The target was an ArsR family transcriptional regulator from Streptomyces. Its binding site was a largely hydrophobic surface formed by several helices, with polar and charged side chains around the rim.

Target sequence: MPDQPPAASHRAAPVHTHPEDVPVLTALSAVADPVRIRLLRELAGSPVWTRSCGSFDVPVGKAALSHHFSVLRAAGLVEQRDEGPRRVNRLRREEFDASFPGLLDLVLRD

Starting minibinder, 75 residues: GKEEREEAQRIRLKIAKWAVKNYPDHFDTVEEALEFLNALGNIDDEEGVQRKMKKWSKITAKRKKKQRAKRGLKQ

A model of the two together, with the target as the first chain:
């Protein structure tokens, strides 16, 4: 049990793609979905590292939510970090904007 | 809900215009970019999304080859 923090029974740390390595079709796919648009807007409205994956009010089950976050990580939009039993999130706005100028703003503005 | 899907559709149109402007090798027209975005936004399963993305990647690669050949012919 003590060989590393038993962080929420996760087998491995989340895998991320650096935005410089994200194909544009992957980025476009990530921002086209209504659930992910809501997740991105909630993240943008919160300080970084304050929202755990379980805190979002979206109409999907845990498996679908986990999939949505994997898509967001693969698109370079979200960074996840384990804080003990919780997995918390950061919107990678600056890094993503450097690779796709103006794209995320279209999602986040009214 | 319905309001969220309608909002997503409005956002997709903005994204489609952005995509044609910034990635003309991927999309020739706003309608084409919007078709791509709508297809992915309506797919609920991961395998369907991956298949669609691979198909569009092939379309894009073929388009880039055609554009280079056209330019290399006569300038």
């Amino acid at each position: 049990m003590p060989d590393q923090p038993p962080a929420a029974s996760h087998r491995a740390a989340p895998v991320h793609t650096h935005p410089e390595d994200v194909p544009v079709l992957t980025a476009l796919s990530a921002v086209a979905d209504p659930v992910r648009i809501r997740l991105l807007r909630e993240l943008a409205g919160s300080p970084v590292w304050t929202r755990s994956c379980g805190s979002f009010d979206v109409p999907v089950g845990k498996a679908a939510l986990s999939h949505h976050f994997s898509v967001l990580r693969a698109a370079g939009l979200v960074e996840q970090r384990d804080e003990g039993p919780r997995r918390v999130n950061r919107l990678r706005r600056e890094e993503f904007d450097a690779s796709f100028p103006g794209l995320l703003d279209l999602v986040l503005r009214d | 809900g319905k309001e969220e899907r309608e909002e997503a559709q409005r956002i997709r149109l903005k994204i489609a215009k952005w995509a044609v402007k910034n990635y003309p090798d991927h999309f020739d027209t706003v309608e084409e970019a919007l078709e791509f975005l709508n297809a992915l936004g309506n797919i609920d399963d991961e395998e369907g999304v991956q298949r669609k993305m691979k198909k569009w990647s092939k379309i894009t690669a073929k388009r880039k080859k055609k554009q280079r050949a056209k330019r290399g012919l006569k300038q």

Every structure and binding outcome described here came from computation, and nothing was measured.

The binder's first helix laid I11, I15 and W18 against a patch that included target I37, L103 and L106. Its second and third helices, along with the loop after the first, covered the stretch from target V24 to A32. Each mutant was compared with the parent sequence, meaning the best design so far, and its swaps were kept only if it came out ahead. Residues below belong to the binder unless marked as the target's.

The first mutant combined E4->I and L37->I. E4, in the first helix, had grazed target P34, while L37, in the second, had rested on target L28 and A32. Predicted binding was unchanged. I4 settled against target P34, R38 and P59, but I37 kept only a faint touch on target A32, so a gain may have offset a loss.

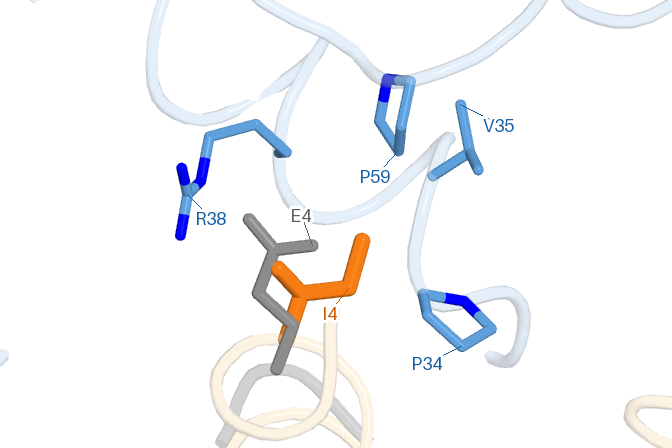
E4->I beside target P34, R38 and P59, with the old side chain gray, the new one orange and target residues blue. The close-ups each come from a single predicted structure, whose polar contacts are dashed; the text goes by what most predictions agree on, which may be fewer bonds.

I15->V shortened a first-helix side chain that lay against target V31, L103 and L106. The mutant came out level with the parent sequence in the prediction. Valine lost target L106 but held the others, apparently enough to preserve the hydrophobic fit.

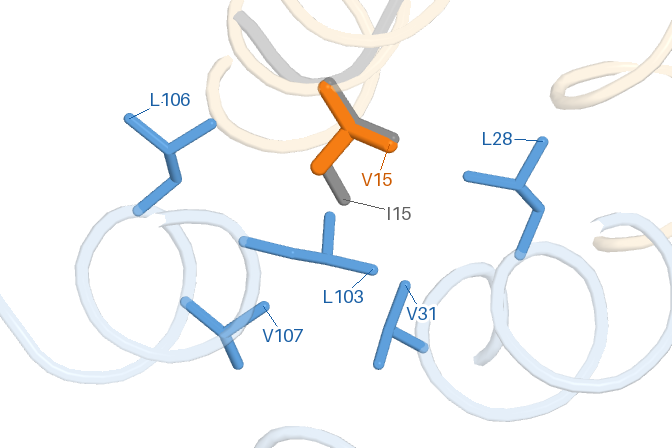
I15->V among target V31, L103 and L106.

G41->H added a side chain in the loop after the second helix, where glycine had brushed target D33. Predicted binding stayed about the same. Histidine merely skimmed target D33 and P34, probably burying too little surface to matter.

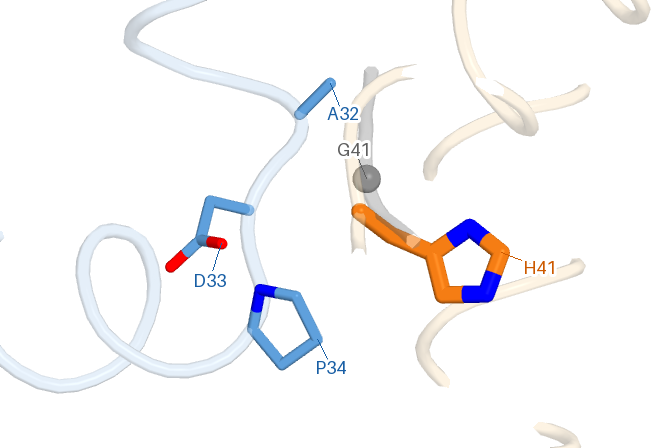
G41->H near target A32, D33 and P34.

H26->Y changed a loop residue that leaned on target V24 and L25. The swap was predicted to leave binding unchanged. Tyrosine kept only target V24, suggesting that this position's contact with target L25 was dispensable.

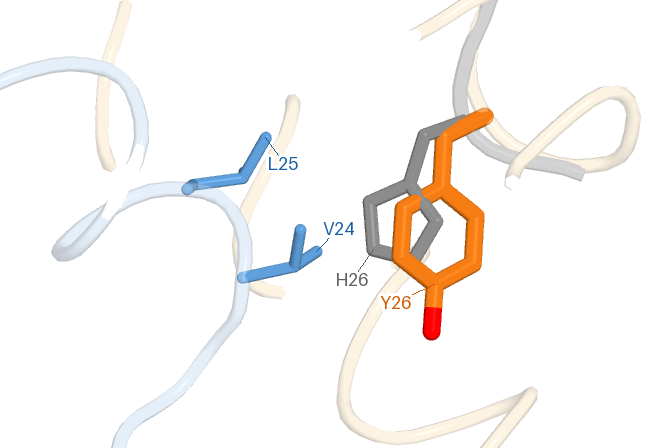
H26->Y beside target V24 and L25.

W18->F came with F36->M in the second helix. W18 had contacted target L28, F100, L103 and L106 and hydrogen-bonded to the backbone of target P101, while F36 had covered target L25 and L28. Predicted binding held steady. F18, unable to make that bond, sat against target G102, L103 and L106, and M36 retained target L25. Both remained sizeable and hydrophobic, which may have sufficed.

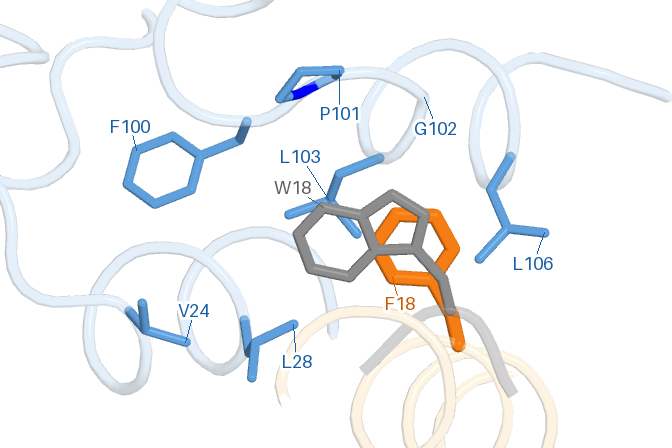
W18->F among target L28, F100, P101, L103 and L106.

The next mutant carried A8->V and D44->R. A8, in the first helix, had rested on target P34, whereas loop residue D44 had no lasting partner. Predicted binding was improved, and this became the parent sequence. V8 still met target P34 and R44 found no stable contact, so the contacts did not explain the gain. Valine might have covered the proline ring more fully, but neither swap was tested alone.

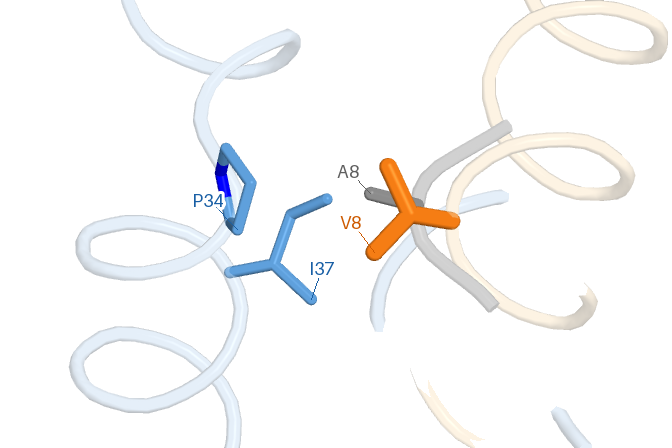
A8->V beside target P34 and I37.

W18->T and Y23->V replaced the tryptophan spanning target L28, F100, L103 and L106 and a loop tyrosine lying on target V24 and F100. This mutant came out behind in the prediction. T18 reached only target L106, and V23 only target V24. Since phenylalanine had been tolerated at position 18, lost aromatic bulk seemed a likelier cause than the missing hydrogen bond, though either swap could have been responsible.

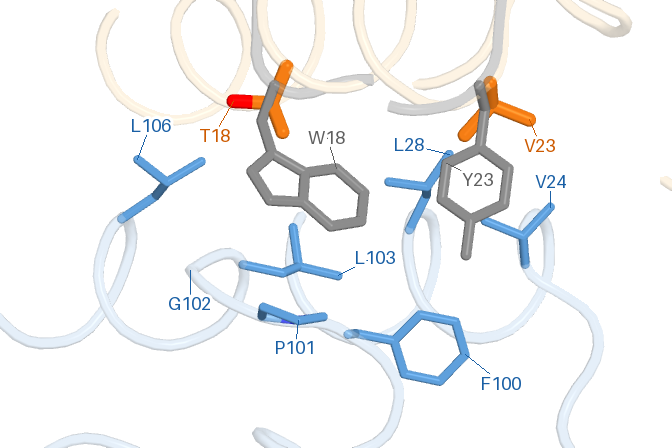
W18->T and Y23->V near target V24, L28, F100 and L106.

L37->I was then paired with W56->L in the third helix. L37 had touched target L28 and A32, and W56 target L25. The prediction put the mutant level with the parent sequence. I37 again only grazed target A32, while L56 stayed on target L25, suggesting that this contact did not require a large ring.

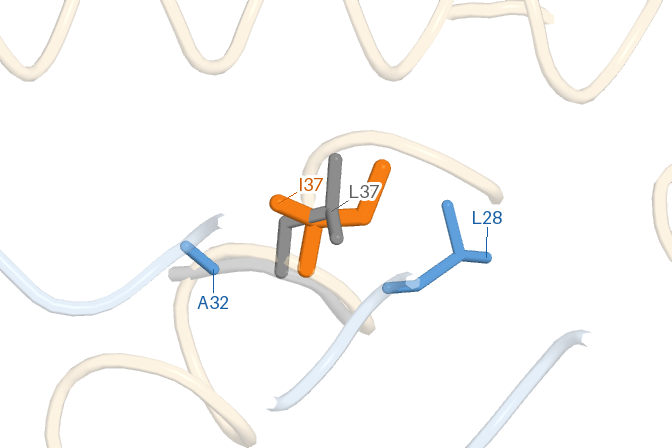
L37->I beside target L28 and A32.

L37->K and R44->W altered the same leucine on target L28 and A32, plus the loop arginine that lacked a steady partner. Together they were predicted to weaken binding. K37 kept target A32, and W44 reached target H67. Isoleucine had given up target L28 without evident cost, so a charge beside hydrophobic surface was a more plausible problem, although the bulky tryptophan could also have contributed.

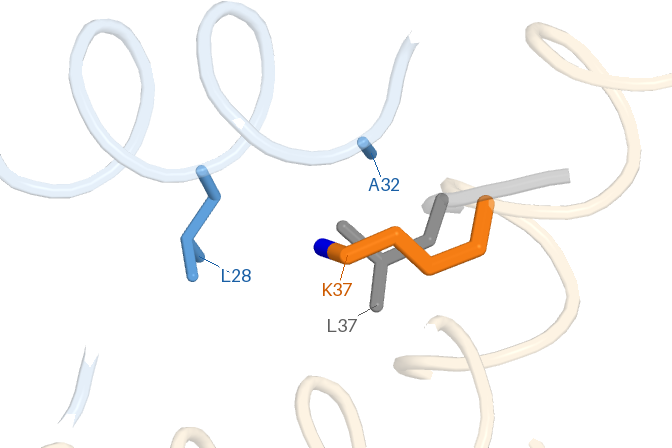
L37->K beside target L28 and A32.

E46->T changed a third-helix glutamate that both lay against target H67 and hydrogen-bonded to it. Predicted binding was unchanged. Threonine kept the contact without the bond. Exposed hydrogen bonds often add little because water competes for them, which may have applied here.

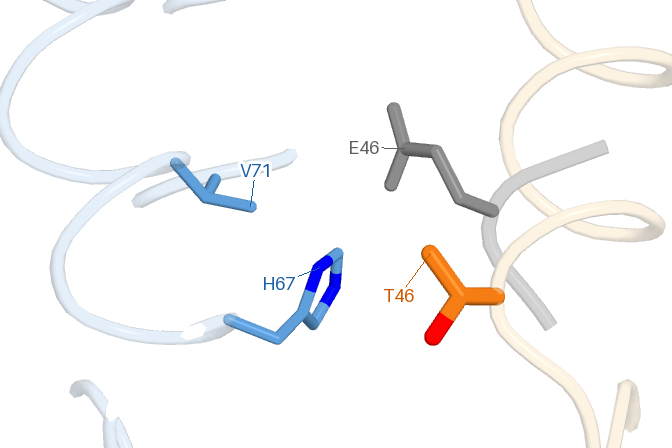
E46->T near target H67 and V71.

H26->W enlarged the loop ring resting on target V24 and L25. The mutant came out neither ahead nor behind in the prediction. Tryptophan touched the same residues, so its extra surface apparently found little more to cover.

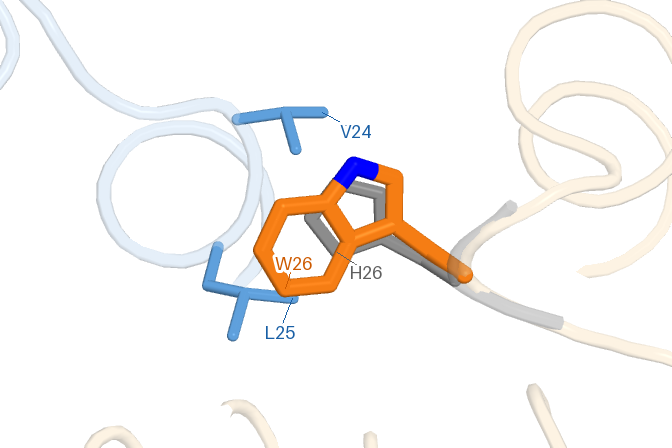
H26->W beside target V24 and L25.

Another mutant repeated H26->W over target V24 and L25 and added S57->I, at a third-helix serine just within reach of target L25. Again, predicted binding was unchanged. W26 kept the histidine's partners and I57 closed onto target L25, while a salt bridge between E4 and target R38 disappeared. Target L25 was already well surrounded, perhaps leaving little to gain.

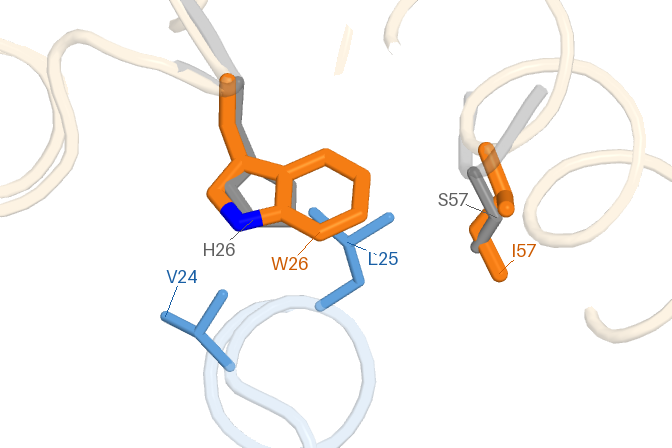
H26->W and S57->I around target V24 and L25.

V8->R and E46->N replaced the valine on target P34 and the glutamate bonded to target H67. Predicted binding was reduced. Both new residues stayed against those partners, but the hydrogen bond vanished, as did the bridge from E4 to target R38. Each loss had been tolerated separately, which pointed tentatively to a poor match between charged arginine and the nonpolar proline ring.

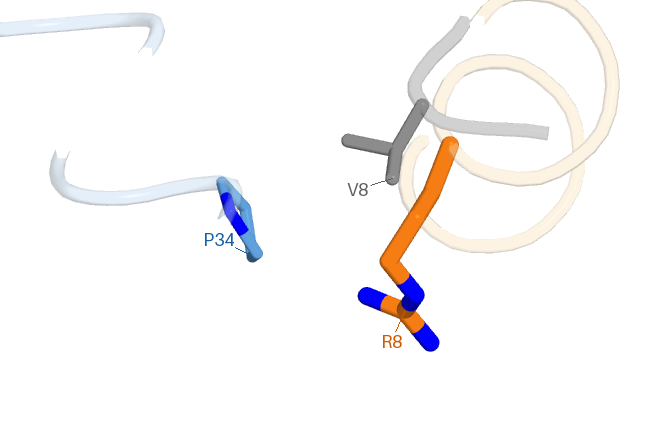
V8->R beside target P34.

F27->W and F36->Y enlarged a loop phenylalanine on target L25 and L28 and a helical one that, in this parent sequence, lay on target L25. The prediction showed no real change in binding. Both rings kept their partners, suggesting that these positions had room for other aromatics.

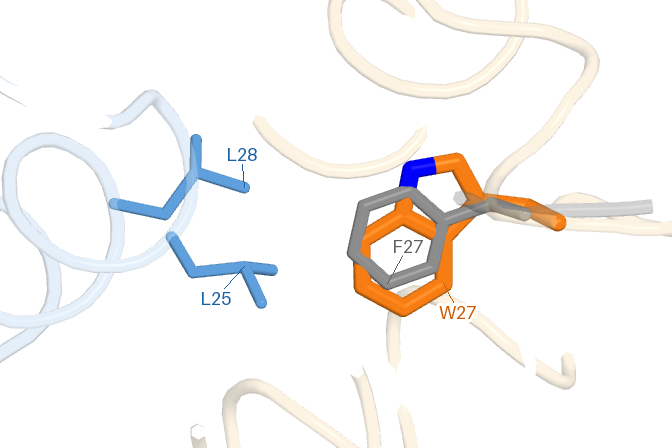
F27->W beside target L25 and L28.

V49->Y lengthened a third-helix residue that had scarcely reached target S29. This mutant came out far ahead in the prediction and became the parent sequence. Tyrosine hydrogen-bonded to target S29 and pressed against target S29, H67 and V71. It probably filled space that valine had left open, with a ring to bury surface and a hydroxyl suited to the partly polar surroundings. Although some contacts shifted elsewhere, the swap was made alone and so earned the credit.

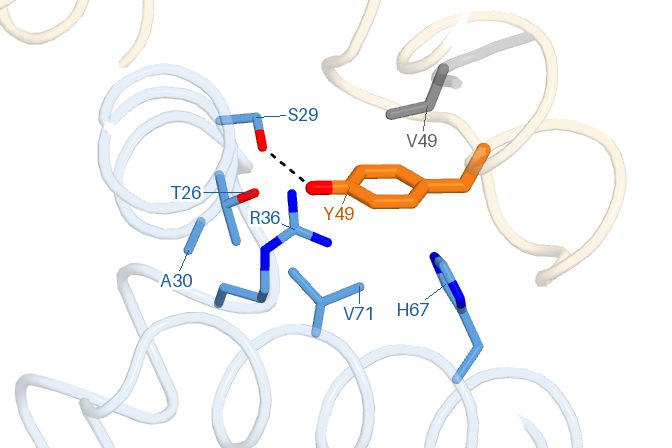
V49->Y among target S29, H67 and V71.

R12->F replaced a first-helix arginine that donated a hydrogen bond to the backbone of target A32. The swap was predicted to weaken binding. Phenylalanine lay against target A32 but offered no donor, and so may have covered a backbone carbonyl while leaving it unpaired.

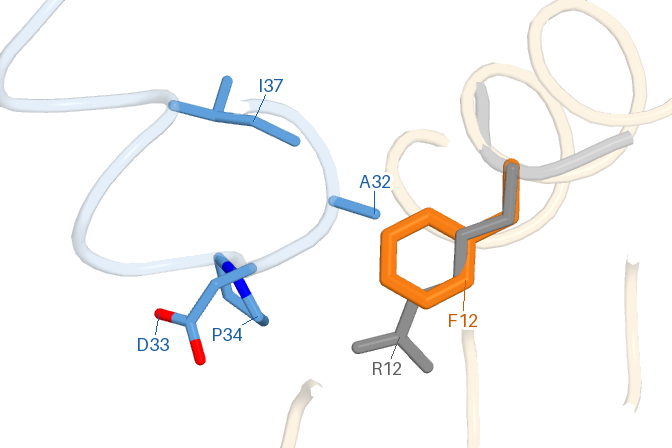
R12->F near target A32, D33, P34 and I37.

W56->F trimmed a ring that by now only brushed target L25. Predicted binding remained about the same. Phenylalanine made equally faint contact, consistent with a position at the margin of the interface.

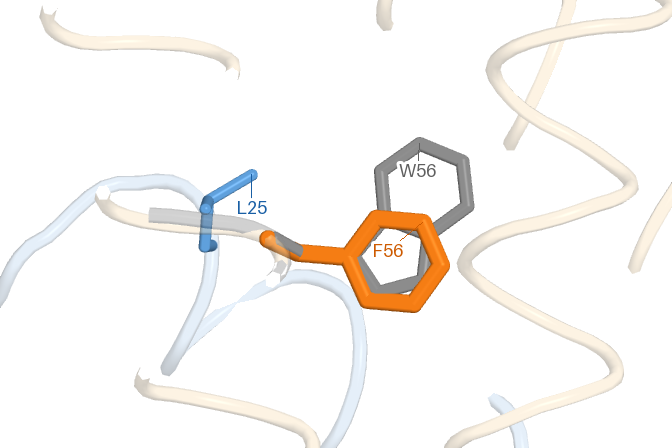
W56->F near target L25.

L37->V and M53->H changed the leucine on target L28 and A32 and a third-helix methionine on target L25. Predicted binding was sharply reduced. V37 kept only target A32, while H53 touched target L25 and T26 and hydrogen-bonded to the latter's side chain and backbone. Those bonds may not have repaid the cost of burying a polar ring in place of flexible methionine, though the shorter residue at position 37 could have shared the blame.

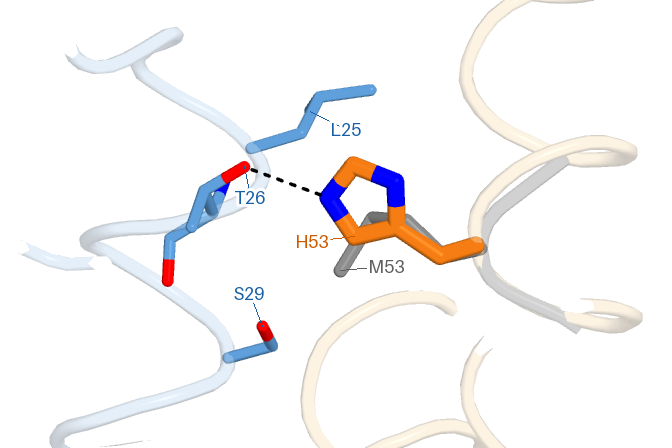
M53->H near target L25, T26 and S29.

R44->D restored the starting loop residue, and K64->V accompanied it in the third helix. R44 had been skimming target V35, A64, H67 and H68, while K64 had no lasting contact. The pair was predicted to strengthen binding and was kept. D44 nestled against target A64 and hydrogen-bonded to target H68, whereas V64 remained without a partner. The short acidic side chain seemed the likelier contributor, but the swaps were not separated. Aspartate had made no steady contact in the starting design, so its role may have depended on the intervening changes.

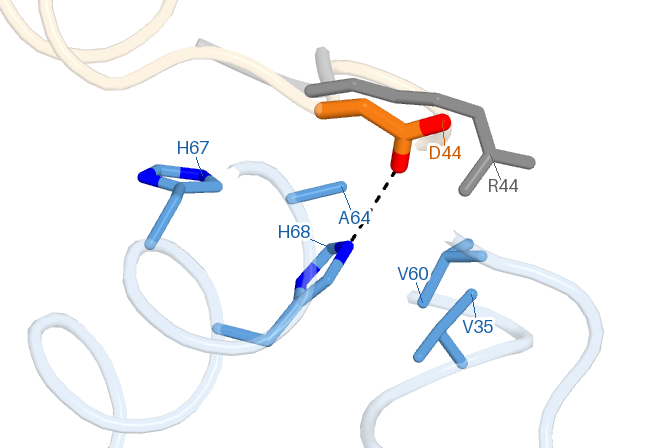
R44->D near target V35, A64, H67 and H68.

That mutant was the best overall. It differed from the start by A8->V, V49->Y and K64->V, came out far ahead of it in the prediction, and had a confidently modelled interface.

Final sequence: GKEEREEVQRIRLKIAKWAVKNYPDHFDTVEEALEFLNALGNIDDEEGYQRKMKKWSKITAKRVKKQRAKRGLKQ

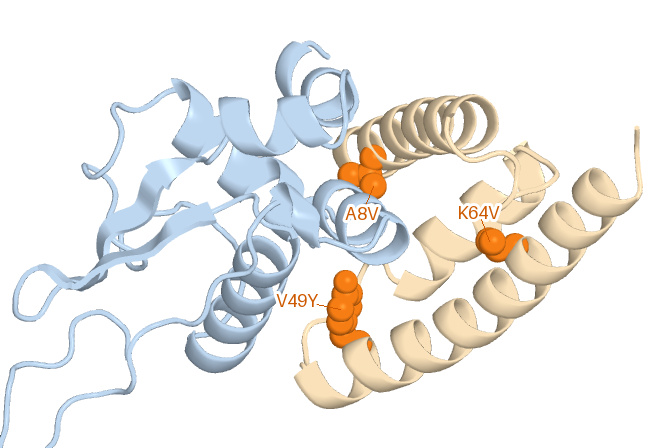
The final complex, with the target pale blue, the binder pale orange and side chains that differ from the start as orange spheres.

Against this target, the predictions favored a hydrophobic center with well-placed polar groups around it. I11, I15 and W18 carried the first helix's packing, while F27, F36, L37 and M53 covered the surface around target L25 and L28. The clearest preferences were for tyrosine at position 49, spanning target S29, H67 and V71, and for arginine over phenylalanine at position 12, bonding to the backbone of target A32. Paired swaps suggested, less firmly, a small hydrophobic residue at position 8, an aromatic at 18, leucine or isoleucine at 37, aspartate at 44 alongside Y49, and methionine at 53. At the rim, E4, E7 and K14 formed salt bridges with target R38, R41 and D110, respectively.

Positions 26 and 56 accepted several side chains with no predicted benefit. The predictions disfavored removing the donor at position 12 and shrinking the aromatics at 18 and 23 together, as well as mutants that put a positive charge at 8 or 37 or combined valine at 37 with histidine at 53.